# Tuning a minibinder against ribosomal protein bS6

The target is bS6, a protein of the small ribosomal subunit, from Desulfobulbaceae bacterium A2.

Target sequence: MRRYETTFILRPGLGEAQFTEVIDRTVANITDGGGSIISLQRWGMRRLAYDIGKERQGYYVHIDHAAAPAVVAEMERIFKIDDRVLRFLSIKVAERITTAQAEQEVIRVAESRLQAERRAAEEAANPRDRDDD

Starting binder, 79 residues: SKEEEAEEFIDESVEAIREAIEQGASKKEIKKLILKYFKELKKILDDDEKYKIFKKIFIIAIKDMLEDMSLERSFFSDQ

The site spans a strand surface, including target residues E5, T7, I9, W43, R46, R47, Y60, R87 and L89, and a loop from L48 to I52. The binder meets it with helices 1 and 3. All structures and binding effects described here are computed, not measured.

Each trial makes substitutions in the incumbent, the best binder so far, and is judged against it.

## Trial 1: E3P, I10L and D68N

Are E3P, I10L and D68N together predicted to compromise binding?

Yes, they are. In the incumbent, E3 has no steady partner, I10 rests against target A49, and D68 hydrogen-bonds to target Y50. The variant cannot be placed reliably, so its contacts are unknown. Proline may disturb helix 1, and asparagine may accept the hydrogen bond less well, but neither effect is isolated.

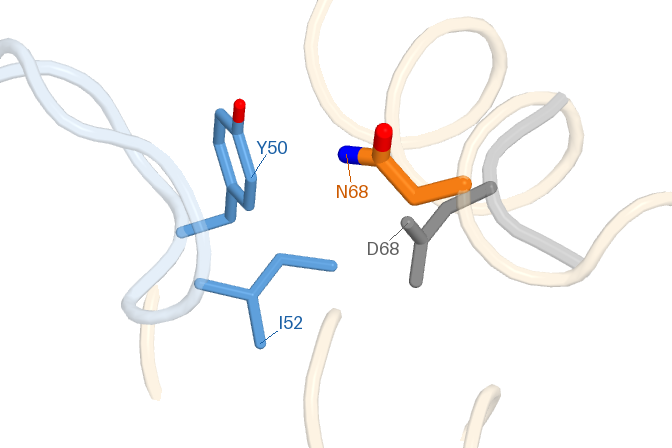
D68N beside target Y50 and I52, with the old side chain gray, the new one orange and target residues blue. Here and below, any dashes link polar atoms that lie close in one sampled model; the text goes by what most predictions agree on, which may be fewer bonds.

## Trial 2: A61T

Does the A61T variant retain less predicted affinity than the incumbent?

Yes, it retains less. A61, in helix 3, lies against target A49, and with threonine no dependable bound arrangement emerges. A larger, branched side chain may fit poorly so close to the target's loop.

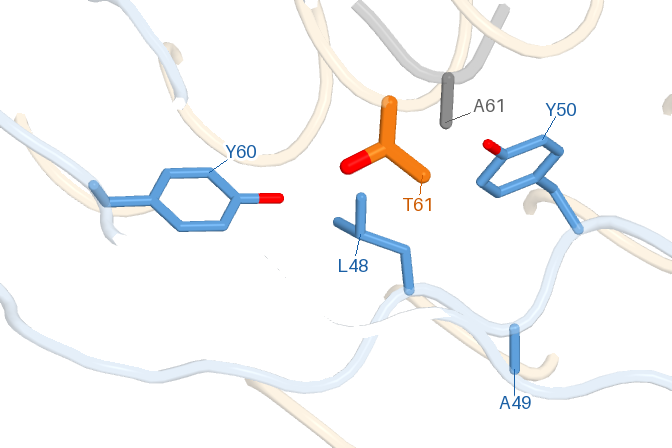
A61T with target L48, A49, Y50 and Y60.

## Trial 3: E7K, E8R and R18A

Is the variant with E7K, E8R and R18A expected to bind more tightly?

No; predicted binding is weaker. In helix 1, E7 forms a salt bridge with target R46, E8 grazes target R47, and R18 hydrogen-bonds to target Y50. The variant's placement is uncertain. New positive charges facing arginines could be responsible, as could removing R18's hydrogen-bonding group.

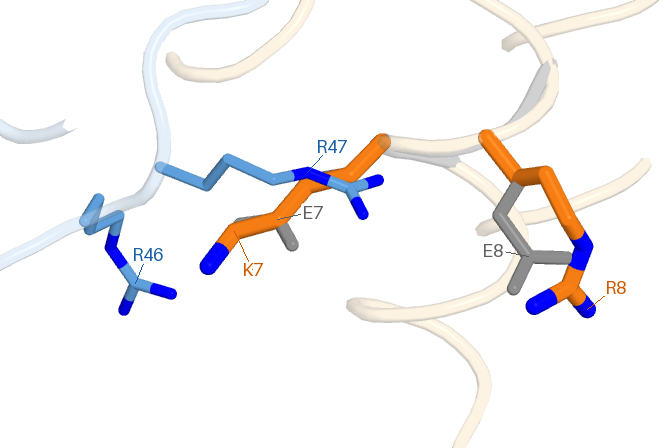
E7K and E8R near target R46 and R47, with the variant laid onto the earlier design's pose.

## Trial 4: I53V and A61F

How do I53V and A61F change predicted affinity?

They probably lower it. I53, in helix 3, leans on target W43, and A61 on target A49. Valine shortens one side chain while phenylalanine greatly enlarges the other. With no trustworthy model of the complex, their effects cannot be separated.

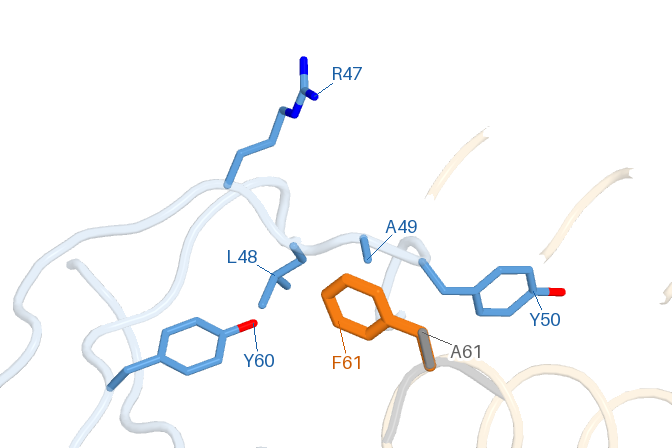
A61F near target A49, Y50 and Y60, with the variant superimposed on the earlier design's pose.

## Trial 5: I59K

What is the predicted binding consequence of I59K?

Decline. I59, in helix 3, makes a nonpolar contact with target L89. The lysine variant finds no convincing position on the target, plausibly because a flexible, charged side chain is a poor partner for leucine.

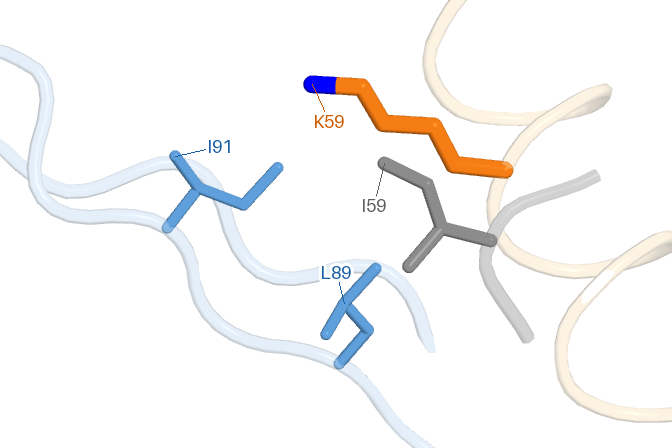
I59K with target L89 and I91.

## Trial 6: V14Y and D64R

Would V14Y with D64R be expected to help or hurt the interaction?

Hurt. V14 in helix 1 and D64 in helix 3 both touch target Y50, and D64 also pairs with target R87. How the variant sits is unresolved. Arginine could repel target R87, or the bulky tyrosine could crowd the loop.

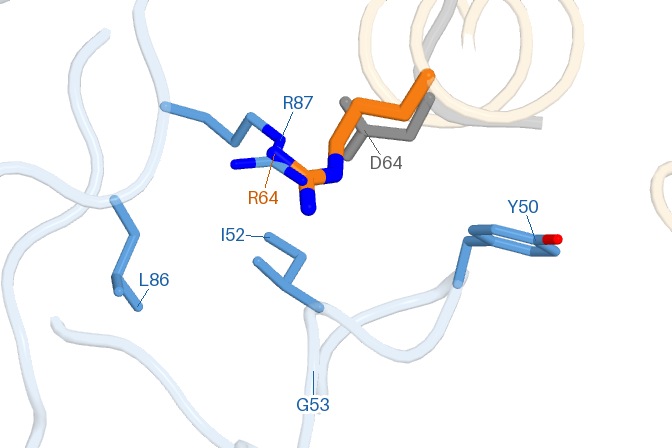
D64R near target Y50, I52 and R87, with the variant laid onto the earlier design's pose.

## Trial 7: I60Y

Is I60Y predicted to compromise binding?

Yes, binding is compromised in the prediction. I60, in helix 3, nestles among target T7, I9, R87 and L89. Tyrosine yields no reliable pose, which suggests that its large ring and polar tip do not suit this spot.

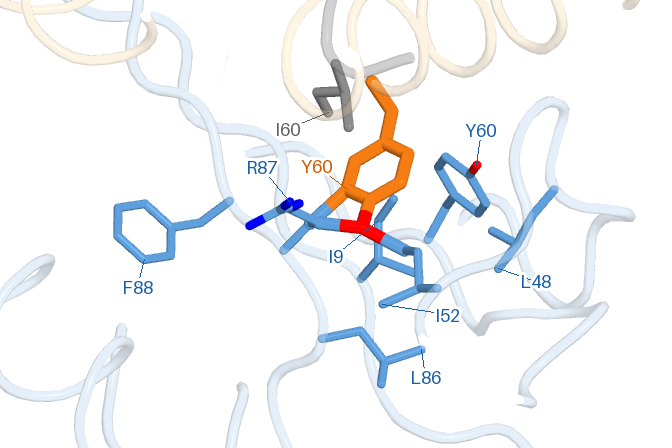
I60Y with target I9, L48, I52, Y60 and R87.

## Trial 8: E8D and K56T

Does the variant with E8D and K56T retain less computed affinity?

No, it holds more, and becomes the incumbent. Where E8 only brushed target R47, D8 forms a salt bridge. In helix 3, K56 lay against target E5, H62 and I91 and paired with E5's charge; T56 instead fits against target T7 and W43. Compact packing may repay the lost charge pair, though either substitution could supply the gain.

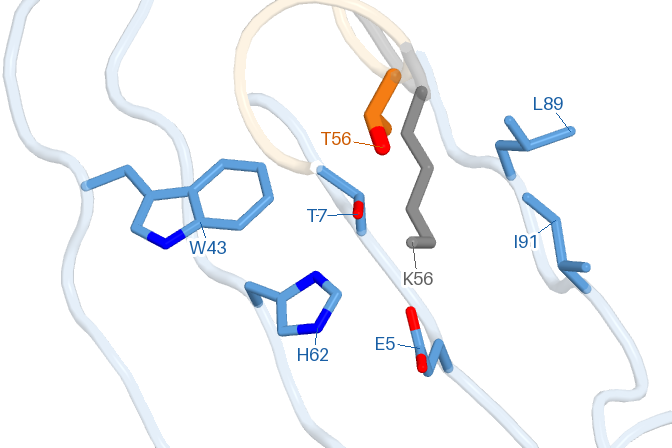
K56T with target E5, T7, W43, H62 and I91.

## Trial 9: D8N and A61I

Is the variant with D8N and A61I expected to bind more tightly?

No; modelled binding is weaker. Neutral N8 gives up the salt bridge and hardly reaches target R47. I61 keeps alanine's contact with target A49, which binder D11 now also touches, but binder D64 leaves target Y50. Extra bulk may shift the helix against the loop, although the lost charge could contribute.

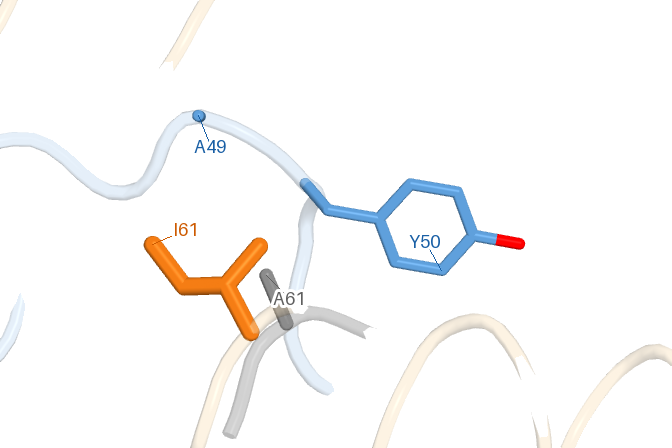
A61I with target A49 and Y50.

## Trial 10: D8T and V14R

How do D8T and V14R change predicted affinity?

They probably leave it about unchanged, so the incumbent stays. T8 loses the salt bridge to target R47. V14 only skims target Y50 in this incumbent, and R14 only skims target A49 and Y50. Binder A61 parts from target A49, and binder M65 and D68 from target Y50. The contacts do not explain why these losses cost so little.

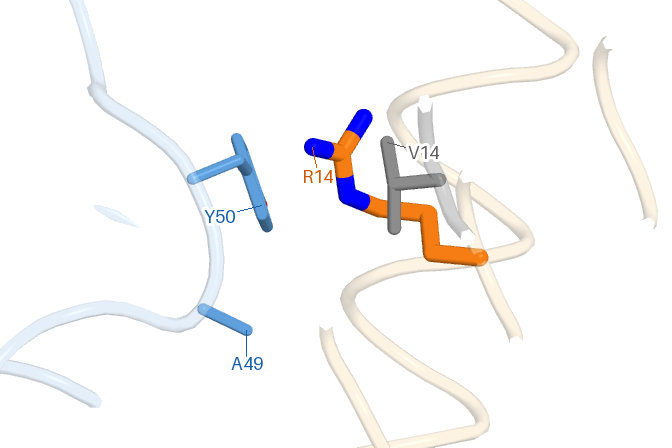
V14R with target A49 and Y50.

## Trial 11: I60N and M65Y

What verdict describes the predicted effect of I60N with M65Y on binding?

Decline. N60 keeps target L89 and makes a backbone hydrogen bond with target R87, but loses isoleucine's packing against target I9 and R87. In helix 3, M65 rested on target Y50, whereas Y65 has no steady partner. Binder A61, D64 and D68 also lose loop contacts. The new hydrogen bond apparently cannot offset these losses.

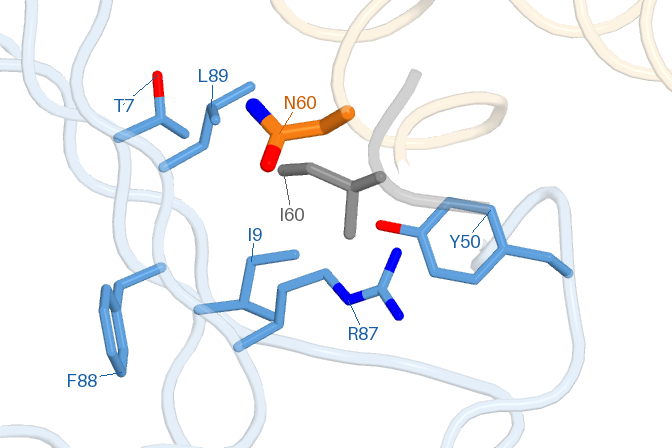
I60N with target T7, I9, R87 and L89.

## Trial 12: A61E

Would A61E be expected to help or hurt the interaction?

Hurt. Glutamate keeps the contact with target A49, reaches target L48, and hydrogen-bonds to target Y60 and the backbone of target A49. Meanwhile binder D64 loses its packing against target Y50. Fitting a larger, charged group here likely costs more than the added bonds return.

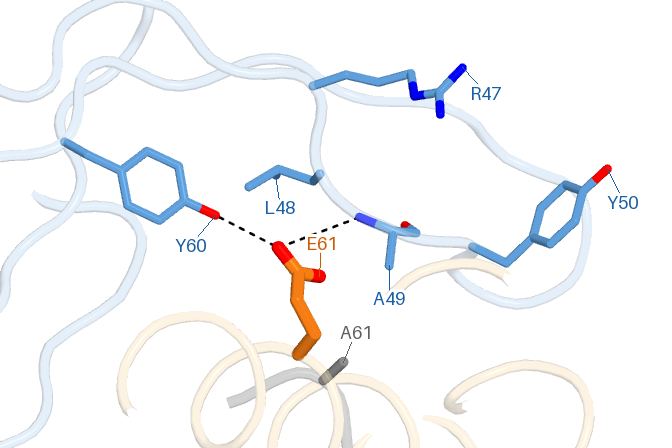
A61E with target L48, A49, Y50 and Y60.

## Trial 13: I53L and A61F

Are I53L and A61F together predicted to compromise binding?

Yes, they are. L53 touches target W43 as isoleucine did. F61 spreads beyond target A49 to L48 and Y50, making a backbone hydrogen bond with the latter, but binder D68 loses its hydrogen bond to that tyrosine. Bulk at position 61 is again a suspect, though leucine is not tested alone.

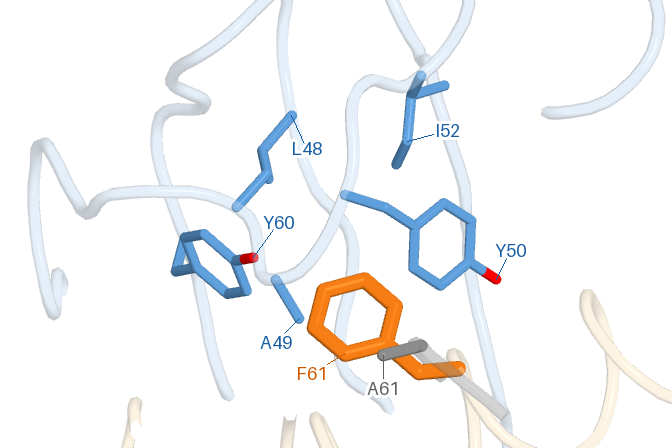
A61F with target L48, A49, Y50, I52 and Y60.

## Trial 14: I53M

Does the I53M variant retain less predicted affinity?

No, it holds more, and I53M is carried forward. Methionine preserves isoleucine's contact with target W43 and extends to target R46. Its longer, flexible side chain seems to cover this surface better, outweighing the loss of a hydrogen bond between binder E49 and target Q41.

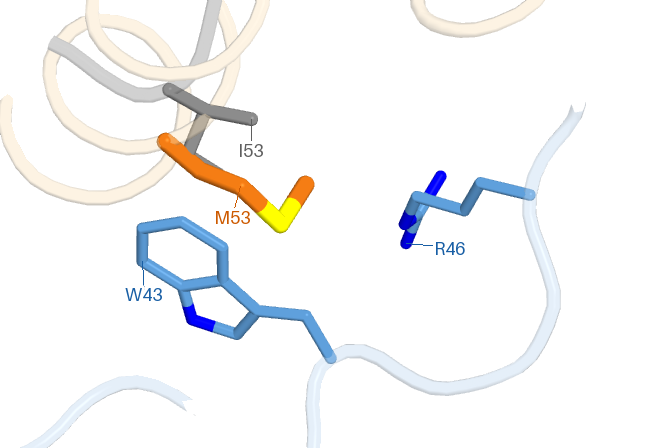
I53M with target W43 and R46.

## Trial 15: T56Q and K63V

Is the variant with T56Q and K63V expected to bind more tightly?

No; predicted binding is weaker. Q56 trades threonine's packing against target T7 and W43 for hydrogen bonds to target E5 and T7 and packing against target E5 and I91. In helix 3, K63 grazed target L89, while V63 has no lasting contact. Binder E49 regains target Q41, and binder I57 reaches target W43. Threonine's compact fit may matter more than these additions, but K63V could also be responsible.

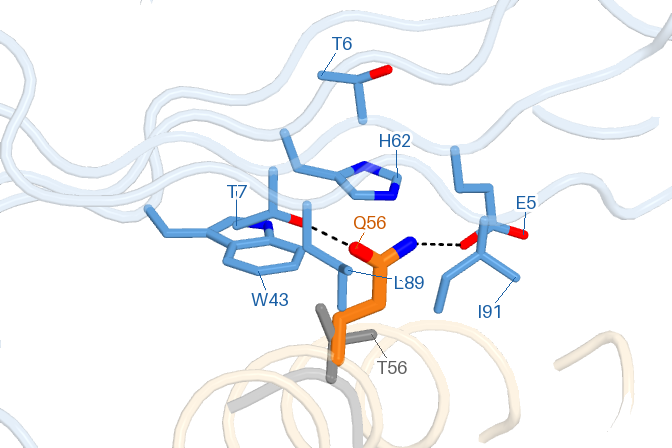
T56Q with target E5, T7, W43 and I91.

## Trial 16: D11Q, D64V and S77I

How do D11Q, D64V and S77I change predicted affinity?

They raise it greatly, and all three enter the incumbent. In helix 1, Q11 surrenders aspartate's salt bridge with target R47 and only brushes target R47 and A49. V64 keeps aspartate's packing against target Y50, I52 and R87, while binder E67 takes over the salt bridge to R87 and binder I60 slips away from it. Position 77, in a loop, has no steady contact either way.

Valine plausibly suits the largely nonpolar surroundings better than a charge does, but its share of the gain is not isolated.

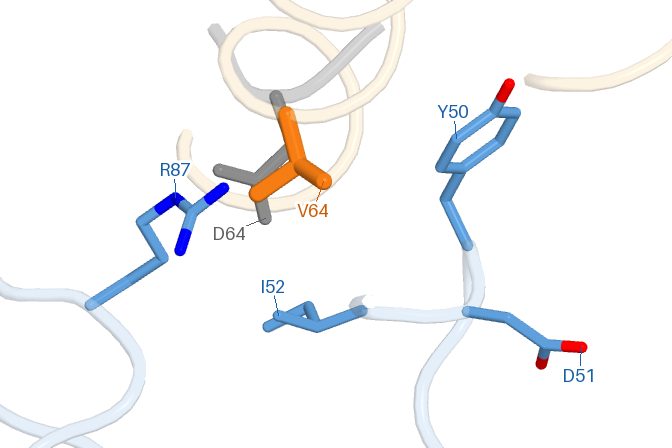
D64V with target Y50, D51, I52 and R87.

## Trial 17: D8P

What is the predicted binding consequence of D8P?

Negligible. Proline loses the salt bridge to target R47, while binder Q11 settles against target A49. As in trial 10, that bridge appears dispensable. The incumbent keeps D8.

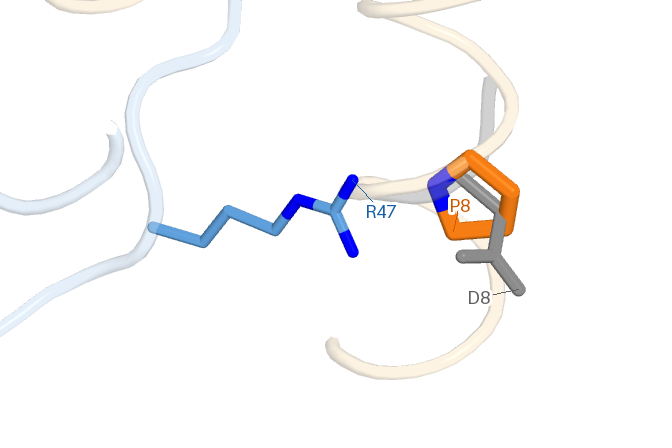
D8P with target R47.

## Trial 18: A61G and F76V

Would A61G with F76V be expected to help or hurt the interaction?

Help, and both are kept. G61 only lightly touches target A49 and Y50, and loop position 76 has no steady partner before or after. Binder E7 trades its salt bridge with target R46 for packing against target R47, binder I10 meets target A49, and binder Q11 hydrogen-bonds to target R47. Removing the methyl group may let helix 1 settle closer, consistent with the poorer results for larger residues at 61, though F76V may contribute.

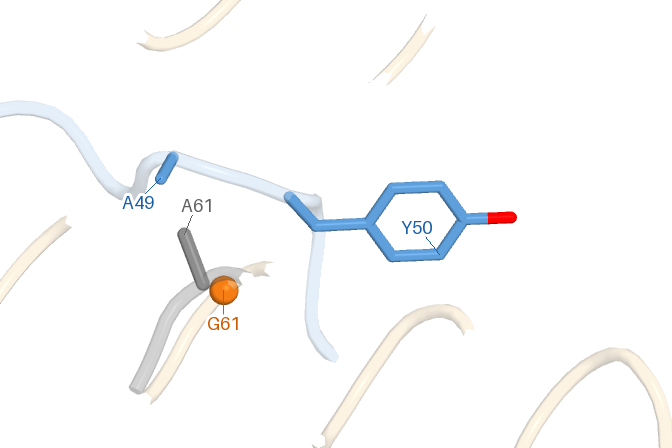
A61G with target A49 and Y50.

## Trial 19: I10A and M65D

Are I10A and M65D together predicted to compromise binding?

Yes, severely. A10 scarcely reaches target A49, and D65 loses methionine's contact with target Y50. Binder V64 also leaves that tyrosine, binder Q11 loses its bond to target R47, and binder I57 leaves target R46. New contacts from binder R18, I60 and K63, to target Y50, R87 and the F88 backbone respectively, do not compensate. Stripping nonpolar cover from the target's loop is the likely cause.

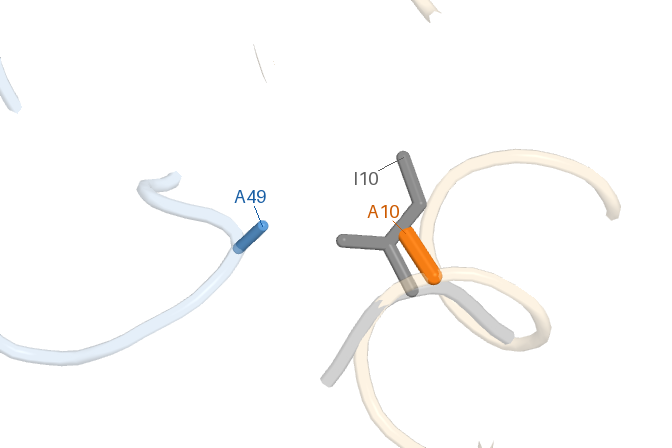
I10A with target A49.

## The resulting design

The best design comes from trial 18 and carries E8D, D11Q, I53M, K56T, A61G, D64V, F76V and S77I. Its interface is modelled with confidence, and it is predicted to bind far better than the starting design.

Final sequence: SKEEEAEDFIQESVEAIREAIEQGASKKEIKKLILKYFKELKKILDDDEKYKMFKTIFIIGIKVMLEDMSLERSFVIDQ

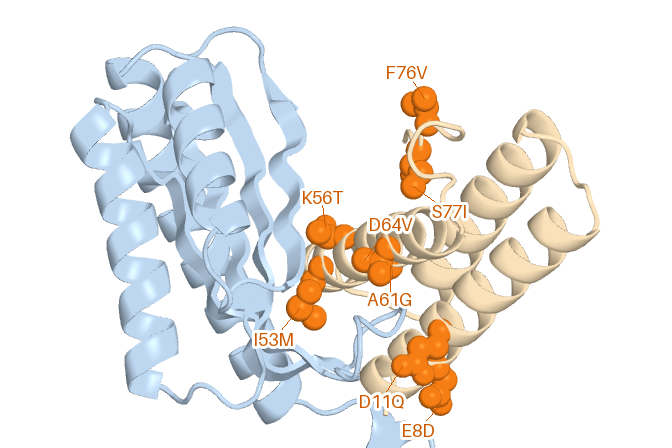
The whole final complex, with the target pale blue, the binder pale orange and side chains that differ from the start as orange spheres.

## What this target wants

Along the target's strands, the predictions favor aliphatic binder residues at 59 and 60 against target L89, I9 and T7, and methionine at 53 across target W43 and R46. Compact threonine at 56 also appears suitable, with I57 resting on target R46 and Y60.

Around target A49 and Y50, they favor nonpolar cover from binder I10, V64 and M65, with glycine or alanine at 61. Binder R18 and D68 add hydrogen bonds to target Y50. Several of these preferences rest on combined substitutions and remain tentative.

At the edges, the modelled design places acidic E3, E7, D8, E49 and E67 against target arginines and K52 against target E5, although the bridge from position 8 seems optional.

The predictions argue against anything larger than alanine at 61, lysine at 59 and tyrosine at 60. Less certainly, they discourage positive charges facing target arginines and trading nonpolar packing for polar groups. Extra hydrogen bonds alone do not ensure better predicted binding.